Interviewer: How does a nanobody grip a patch that mixes long, charged side chains with greasy ones, where a helix lies beside a strand? That is the problem posed by this bacterial secondary thiamine-phosphate synthase enzyme.

The target sequence is: MVITRVFEIKTDGKLTLIDISGQVERLLRNSRLAEGIVTVFIPGNTVALTTVTCEGGKTSNQEQIWQKLQIFGSEPAETQLKTALIGTSLTVPFSRGQMHLDTWQQIVLVDFGQGERWHQITVQMQGE

The starting nanobody is: EVQLQESGGGLVQAGGSLRLSCAASGRTSSIRIMGWFRQAPGKEREFVAEIWLRNGAKYYADSVKGRFTISRDNAKNTVYLQMNSLKPEDTAVYYCAAGTGGEADFEYWGQGTQVTVSS

Predicted starting complex, target first:
């Protein structure tokens, strides 16, 4: 069974990591699928998708990660490189309706773009 | 404890618009998600739209996508549902709901506001 859902999110261009784990978890829970894989995708070349671990739910790790990413610069070619190296798609297996993420592991958008922009995030769940 | 109060319901002709509001009071700092559900007579309550307060992510039921817009005013702990291009099938009691990120998606519910769309 394949279920595709899309949610909208606005990025503000302030060079931040945005936790979207809650949105993916809710869409997976509502699918009622018990076992399978979840693929998350964002089109374009200015926003990447990855996972990070934020011990105790603290956002301070996100700020430190963001600061180190800035060493690659911010010209258009460098932005495209950062996005390409991190990727715009990821897949997480799930069992018993729950993704195989570690405690405090989050699915995050990494916004390298400028200004406020709306994005369509595709969550495709395949399983049973 | 969180309390939710809807407003803005009423009677409107097909093709018209209404804007619903939901004001949250009480322990609002724990709210992570707010949304709208609706229930027509003799039918089960169905999801309409949601907004996540931290990151602003929005999700819509397919039946309302493109016609309804959820938004918020963080300063007032208020969410809105702008309903455009209304159809008779949108006639229902609309409920505001809120959740704290626990096991249940939505833990708190308003009393509802009636929306009636005449043909």
């Amino acid at each position: 069974m394949v279920i595709t859902r899309v949610f909208e999110i606005k990025t503000d261009g302030k060079l931040t990591l945005i936790d979207i784990s809650g949105q993916v978890e809710r869409l997976l829970r509502n699918s009622r699928l018990a076992e399978g894989i979840v693929t998350v995708f964002i089109p374009g070349n200015t926003v990447a998708l990855t996972t990070v671990t934020c011990e105790g739910g603290k956002t301070s790790n996100q700020e430190q990660i963001w600061q180190k990413l800035q060493i690659f610069g911010s010209e258009p070619a460098e932005t495209q490189l950062k996005t390409a190296l991190i990727g715009t798609s990821l897949t997480v297996p799930f069992s018993r309706g729950q993704m195989h993420l570690d405690t405090w592991q989050q699915i995050v958008l990494v916004d390298f773009g400028q200004g406020e922009r709306w994005h369509q995030i595709t969550v495709q769940m395949q399983g049973e | 404890e969180v309390q939710l109060q809807e407003s803005g319901g009423g009677l409107v002709q097909a093709g018209g618009s209404l804007r619903l509001s939901c004001a949250a009071s009480g322990r609002t700092s724990s709210i992570r998600i707010m949304g709208w559900f609706r229930q027509a007579p003799g039918k089960e309550r169905e999801f309409v739209a949601e907004i996540w307060l931290r990151n602003g992510a929005k999700y819509y039921a397919d039946s309302v996508k493109g016609r309804f817009t959820i938004s918020r005013d963080n300063a007032k702990n208020t969410v809105y549902l702008q309903m455009n291009s209304l159809k008779p099938e949108d006639t229902a009691v609309y409920y505001c709901a809120a959740g704290t990120g626990g096991e249940a998606d939505f833990e708190y519910w308003g009393q509802g506001t009636q929306v009636t769309v005449s043909s």

Designer: Numbering runs sequentially along each chain, with no antibody scheme. However plausible they look, all structures and binding effects here are computed, not measured.

The binder's CDR2 spans strand and helix. Its Lys58 pairs backbones with the target's Glu8, Ala57 sits against Phe7, Ile9 and Gln23, and Trp52 covers Gly22, Gln23 and Arg26. The binder's Glu50, and Asp105 in CDR3, form salt bridges to that arginine. Substitutions are always in the binder, and each mutant is compared with the template, the best design so far.

Interviewer: Say we engineer in Tyr59His/Glu103Tyr/Asp105Glu. Gain, loss, or no real change?

Designer: A large predicted loss. In CDR2, Tyr59 hydrogen-bonds to the target's Arg5 and lies against Phe7 and Leu27. In CDR3, Asp105 pairs with Arg26 and Arg29, while Glu103 has no lasting partner. The mutant has no reliable pose, and the blame cannot be divided.

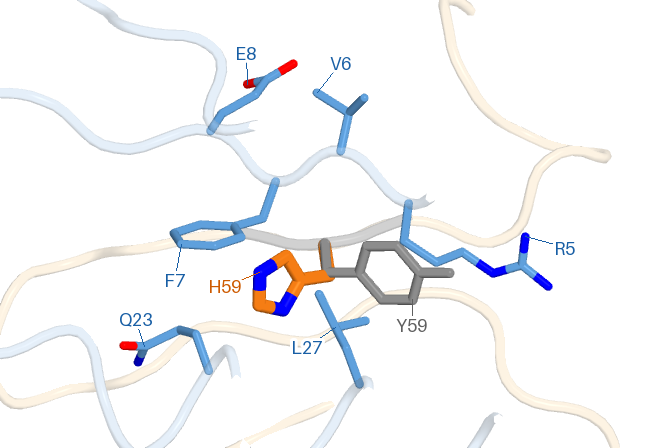
Tyr59His overlaid on the template's pose near Arg5, Phe7 and Leu27, with the old side chain gray, the new one orange and target residues blue. These views use one predicted model apiece and draw its polar contacts as dashes; the description keeps to bonds found in a majority of the models.

Interviewer: Should Arg54Thr/Tyr59Met/Ala104Pro go into affinity maturation?

Designer: Yes, it is predicted to boost binding and becomes the template. Met59 gives up the target's Arg5 and Phe7 but keeps Leu27, a natural partner for a flexible, nonpolar chain. Arg54 in CDR2 only grazes Asp19; Thr54 and CDR3's Pro104 make no stable contact. The binder's Glu103 now reaches Arg29. Proline may stiffen that loop, but no substitution can be credited alone.

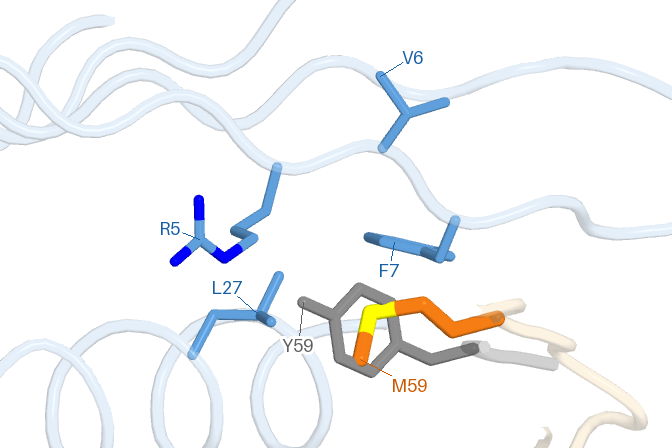
Tyr59Met beside the target's Arg5, Phe7 and Leu27.

Interviewer: Is Asn55Asp likely to hurt the interaction?

Designer: Yes, badly, in the prediction. Asn55 in CDR2 rests on the target's Ile9 and hydrogen-bonds to Gln23 and the backbone of Asp19. With aspartate, no dependable pose emerges. It has the same shape but cannot donate a side-chain hydrogen bond, and its charge probably sits poorly near Asp19.

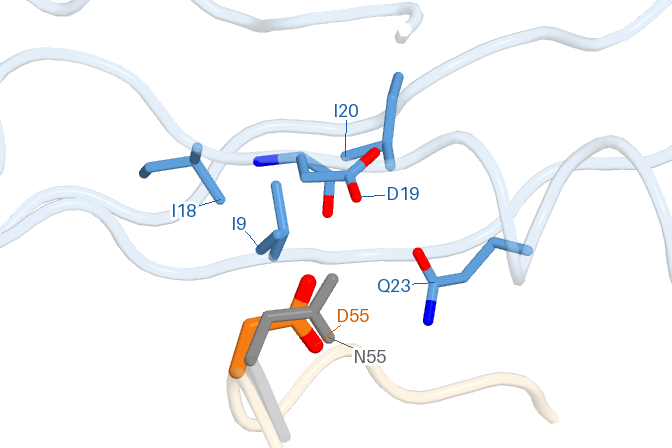
Asn55Asp overlaid on the template's pose near Ile9, Asp19 and Gln23.

Interviewer: In what direction, if any, would Asn55Val move binding?

Designer: Sharply downward, as modelled. Valine touches the target's Ile9 and Ile18, but the hydrogen bonds to Asp19 and Gln23 are gone. Greasy contact apparently cannot replace them.

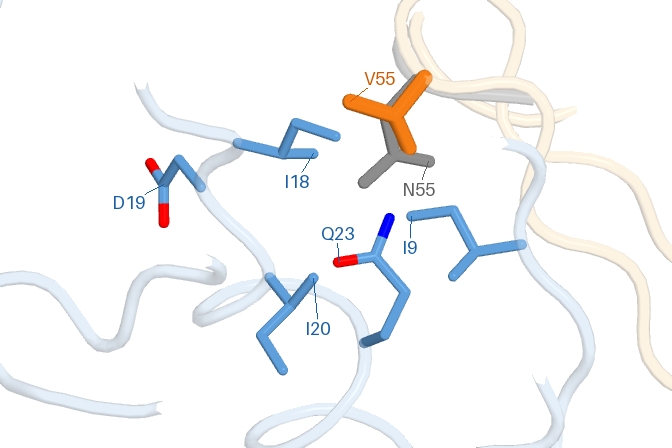
Asn55Val among the target's Ile9, Ile18, Asp19 and Gln23.

Interviewer: Suppose we put in Gly102Lys. Gain, loss, or neither?

Designer: A predicted gain, and it joins the template. The backbone of Gly102 in CDR3 hydrogen-bonds to the target's Arg29, whereas lysine merely brushes that residue. The contacts do not explain the improvement.

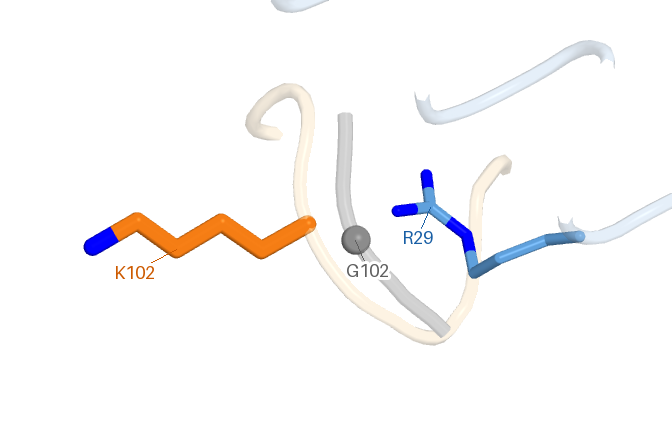
Gly102Lys near the target's Arg29.

Interviewer: Does Asp105Arg belong in the next design?

Designer: No, it is expected to undermine binding severely. Aspartate's salt bridges to the target's Arg26 and Arg29 give way to a positive charge facing positive charges. Repulsion is a likely reason that the mutant finds no convincing pose.

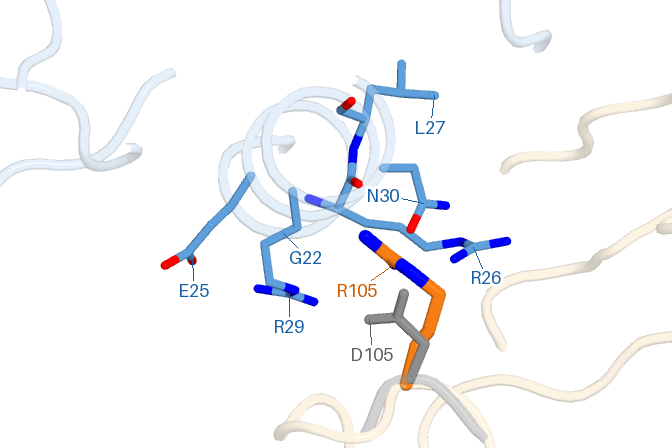
Asp105Arg overlaid on the template's pose near Glu25, Arg26 and Arg29.

Interviewer: Would Gly56Arg harm the interaction?

Designer: Yes, it is predicted to, so the template stands. Gly56 in CDR2 skims the target's Glu8, and arginine only skims Glu8 and Trp118, forming no salt bridge. The loop may need glycine's backbone freedom, though the contacts cannot show that.

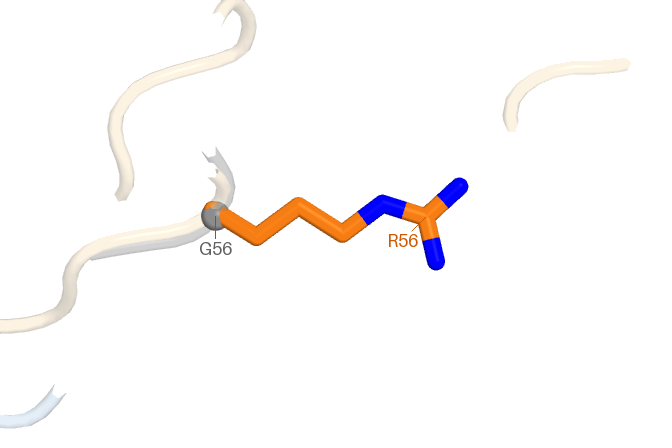
Gly56Arg, with no target residue close enough to be drawn.

Interviewer: Which way would Ala57Ile shift binding?

Designer: Far downward, by prediction. Isoleucine keeps alanine's contacts with the target's Phe7, Ile9 and Gln23 and adds Ile20. The binder's Met59 picks up Phe7 and Gln23, but Asn55 comes off Ile9. I infer that the space fits a methyl group, and a branched chain displaces its neighbors.

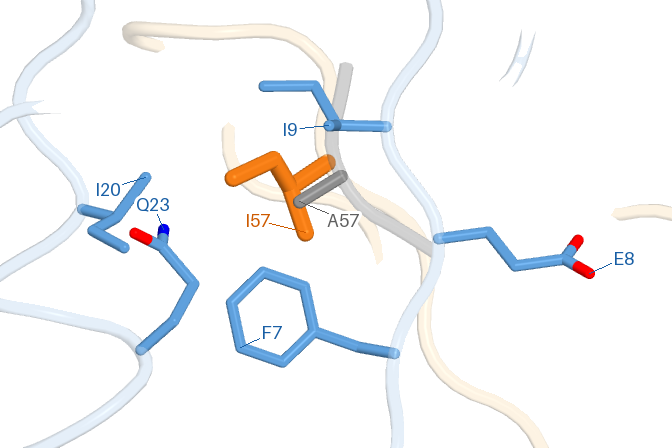
Ala57Ile among the target's Phe7, Ile9, Ile20 and Gln23.

Interviewer: Say we introduce Glu103Gln. Gain, loss, or no real change?

Designer: No real predicted change, so glutamate stays. Either side chain lies against the target's Arg29, suggesting that the charge at this CDR3 position matters little in this template.

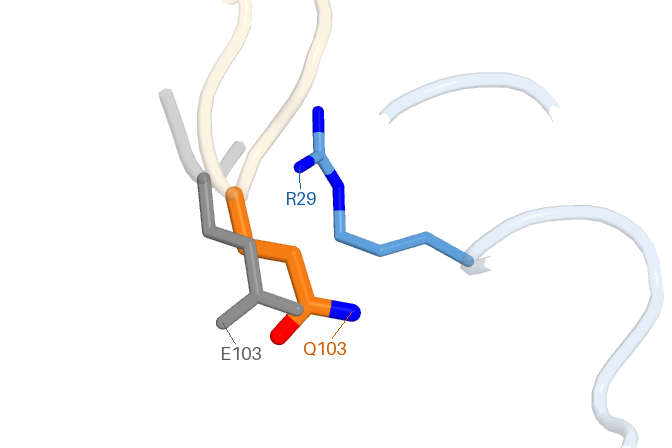
Glu103Gln beside the target's Arg29.

Interviewer: Should Ile33Ala/Lys58Thr/Met59Tyr be carried forward?

Designer: No, modelled binding drops steeply. In the template, Ile33 in CDR1 grazes the target's Arg26, Lys58 holds Glu8 and Trp118, and Met59 meets Leu27. The mutant has no trustworthy pose. Tyrosine is accommodated in the starting design, so its return is not necessarily the cause.

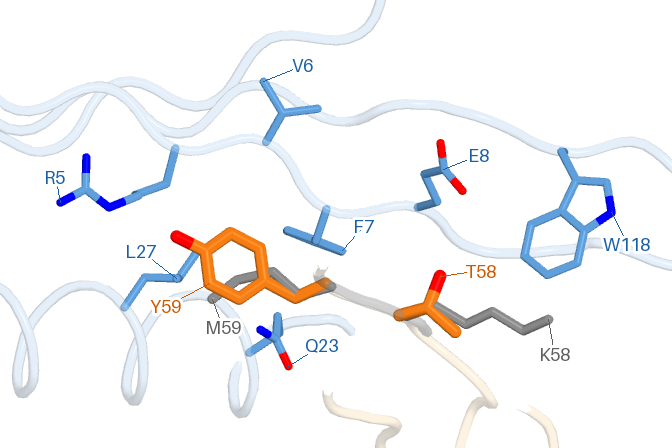
Met59Tyr and Lys58Thr near the target's Phe7, Glu8, Leu27 and Trp118.

Interviewer: Is Lys58Ile likely to weaken binding?

Designer: No, predicted binding stays about the same, and lysine remains. Isoleucine preserves the backbone hydrogen bond to the target's Glu8 and the packing on Trp118. Neither requires a positive charge, which probably explains the tolerance.

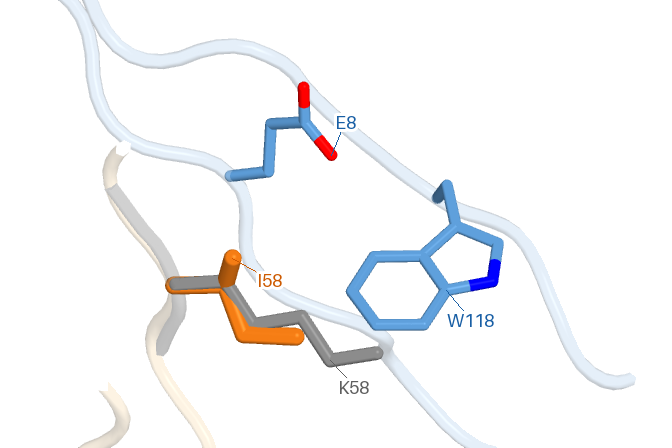
Lys58Ile beside the target's Glu8 and Trp118.

Interviewer: Where would Asp105Trp take binding?

Designer: Upward in the prediction, giving a new template. The salt bridges disappear, and tryptophan lies across the target's Glu25, Arg26 and Arg29. The binder's Met59 adds Phe7, Gln23 and Arg26, while Phe106 leaves Arg26. A broad aromatic ring can cover the carbon stems of these helix residues and attract arginine's charge, which may outweigh exposed ion pairs.

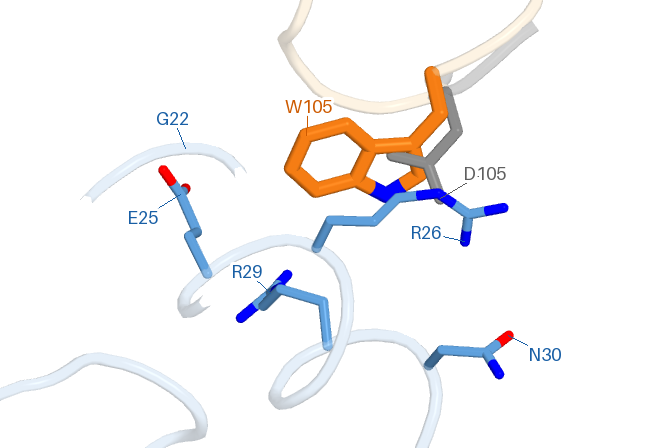
Asp105Trp beside the target's Glu25, Arg26 and Arg29.

Interviewer: Suppose we make Asn55Gln. Gain, loss, or neither?

Designer: A large computed loss. Glutamine retains the hydrogen bonds to the target's Asp19 and Gln23, keeps Ile9 and adds Ile18. Elsewhere, the binder's Met59 loses Arg26 and Phe106 regains it. The contacts hardly account for the drop; perhaps the longer chain makes those bonds only under strain.

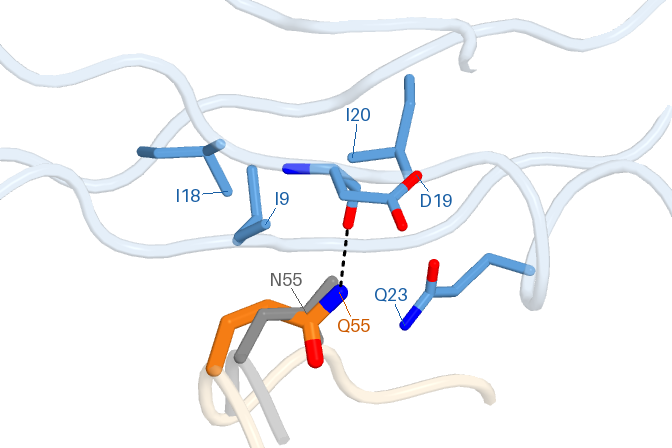
Asn55Gln among the target's Ile9, Ile18, Asp19 and Gln23.

Interviewer: With Trp105 in place, should Lys58Ile go in?

Designer: It is optional, since predicted binding is essentially unaffected. The backbone pairing with the target's Glu8 and the contact with Trp118 persist again. The template keeps lysine.

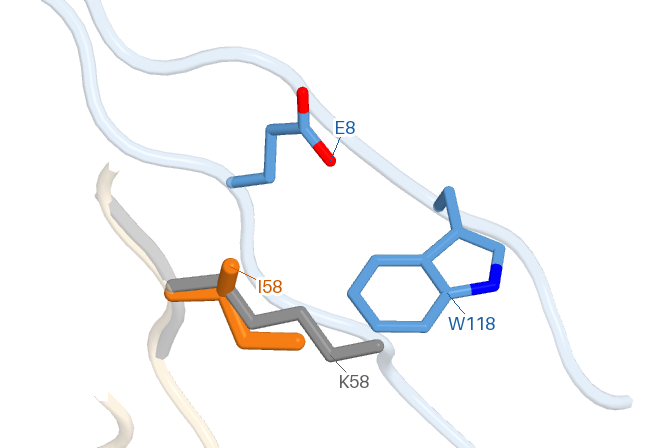
Lys58Ile in the Trp105 template, beside the target's Glu8 and Trp118.

Interviewer: Is Trp105Ser likely to hurt?

Designer: Yes, the prediction is weaker binding. Serine hydrogen-bonds to the target's Arg26 and Arg29, and the backbones of the binder's Gly101 and Lys102 also bond to Arg29. But the contact with Glu25 goes, and Met59 slips off Arg26. The polar links apparently fall short of the ring's coverage.

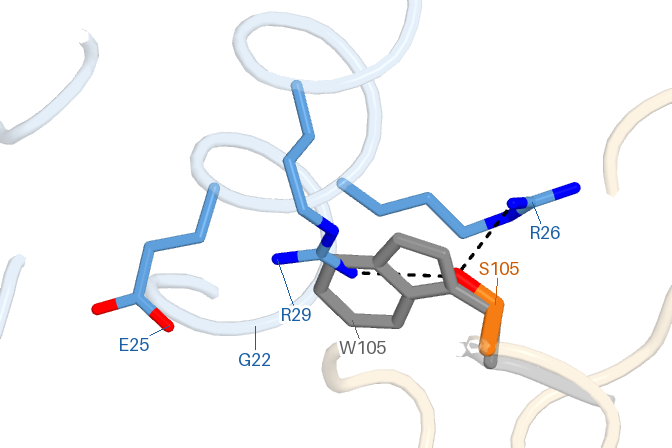
Trp105Ser near the target's Glu25, Arg26 and Arg29.

Interviewer: In what direction would Trp105Gln move binding?

Designer: Steeply downward, as computed. Glutamine scarcely reaches the target's Arg26. The binder's Ile33 gains that arginine, but Met59 loses it along with Gln23. Glutamine seems to supply neither tryptophan's surface nor the polar bonds of serine or aspartate.

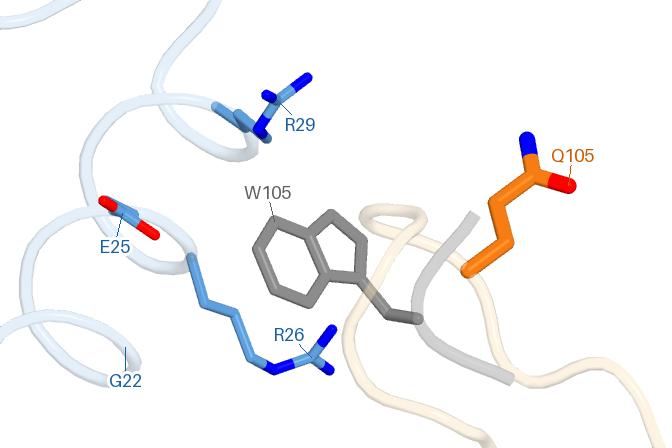
Trp105Gln near the target's Glu25, Arg26 and Arg29.

Interviewer: Say we combine Thr54Tyr/Gly56Ile/Met59Leu in CDR2. Gain, loss, or no real change?

Designer: A large predicted loss. Tyr54 settles on the target's Asp19, where threonine only brushes Gln23, and Ile56 makes glancing contacts around Glu8. Leu59 keeps Phe7 but loses Gln23, Arg26 and Leu27, while the binder's Phe106 returns to Arg26. Losing methionine's reach or glycine's flexibility could each contribute, but they cannot be separated here.

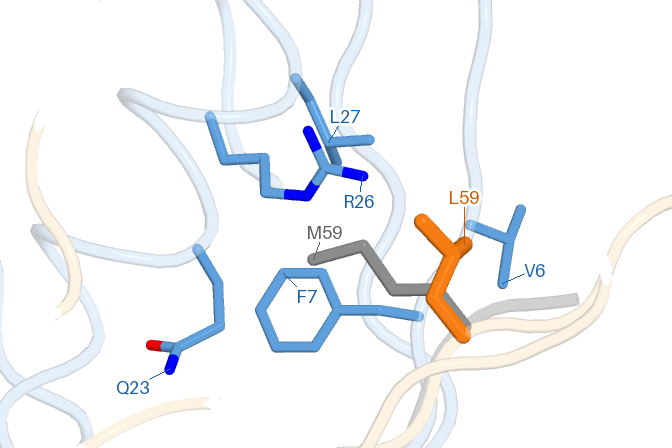
Met59Leu near the target's Phe7, Gln23, Arg26 and Leu27.

Interviewer: Should Glu50Asn be adopted?

Designer: No, it is predicted to weaken binding. The CDR2 salt bridge to the target's Arg26 becomes a hydrogen bond, and the binder's Met59 loses touch with Arg26. A shorter, neutral side chain probably holds that arginine less firmly.

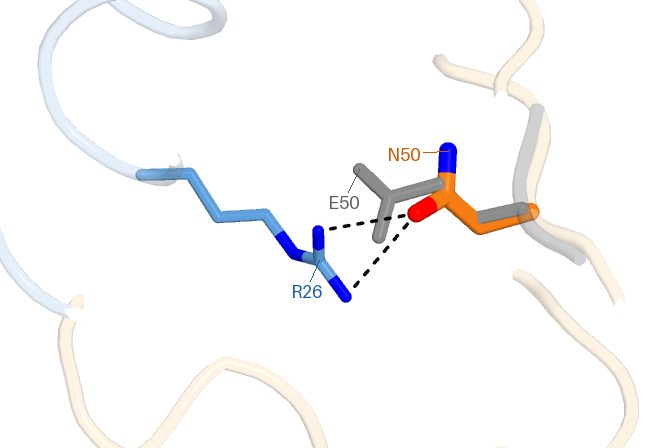
Glu50Asn beside the target's Arg26.

Interviewer: Which design comes out best overall?

Designer: The one carrying Arg54Thr/Tyr59Met/Gly102Lys/Ala104Pro/Asp105Trp. It is predicted to bind far better than the starting nanobody, with a confidently modelled interface in which its Glu103 forms a salt bridge to the target's Arg29.

Its sequence is: EVQLQESGGGLVQAGGSLRLSCAASGRTSSIRIMGWFRQAPGKEREFVAEIWLTNGAKMYADSVKGRFTISRDNAKNTVYLQMNSLKPEDTAVYYCAAGTGKEPWFEYWGQGTQVTVSS

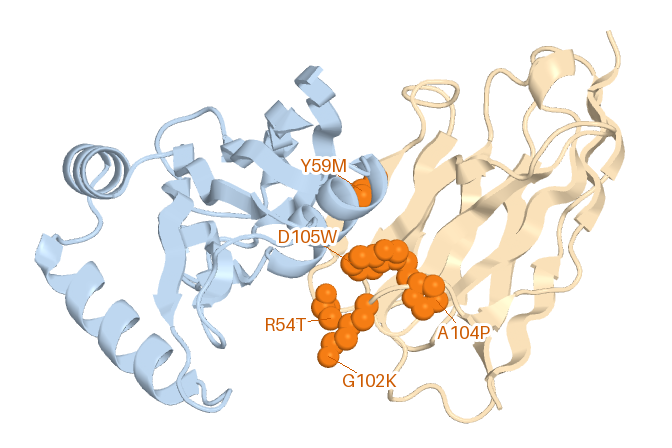
The final complex, with the target pale blue, the binder pale orange and side chains that differ from the start as orange spheres.

Interviewer: So what does this target want from a binder?

Designer: Along the target's strand, the predictions favor a close-fitting CDR2: asparagine at 55 to bond with Asp19 and Gln23, glycine at 56, and a small alanine at 57 against Phe7 and Ile9. Position 58 supplies backbone pairing with Glu8 and accepts lysine or isoleucine.

Over the helix, they favor Glu50 as the charged partner for the target's Arg26, and a broad tryptophan at 105 across Glu25, Arg26 and Arg29. Trp52 and Met59 complete the packing, though the first is never varied and the second never changed alone. Lys102 is favored for unclear reasons, and 103 appears to tolerate glutamine.

The predictions argue against altering the charge, length or polarity of Asn55, adding bulk at 56 or 57, replacing Glu50 with a short neutral residue, or putting arginine, glutamine or serine in place of the residue at 105. Extra contacts do not guarantee a better fit.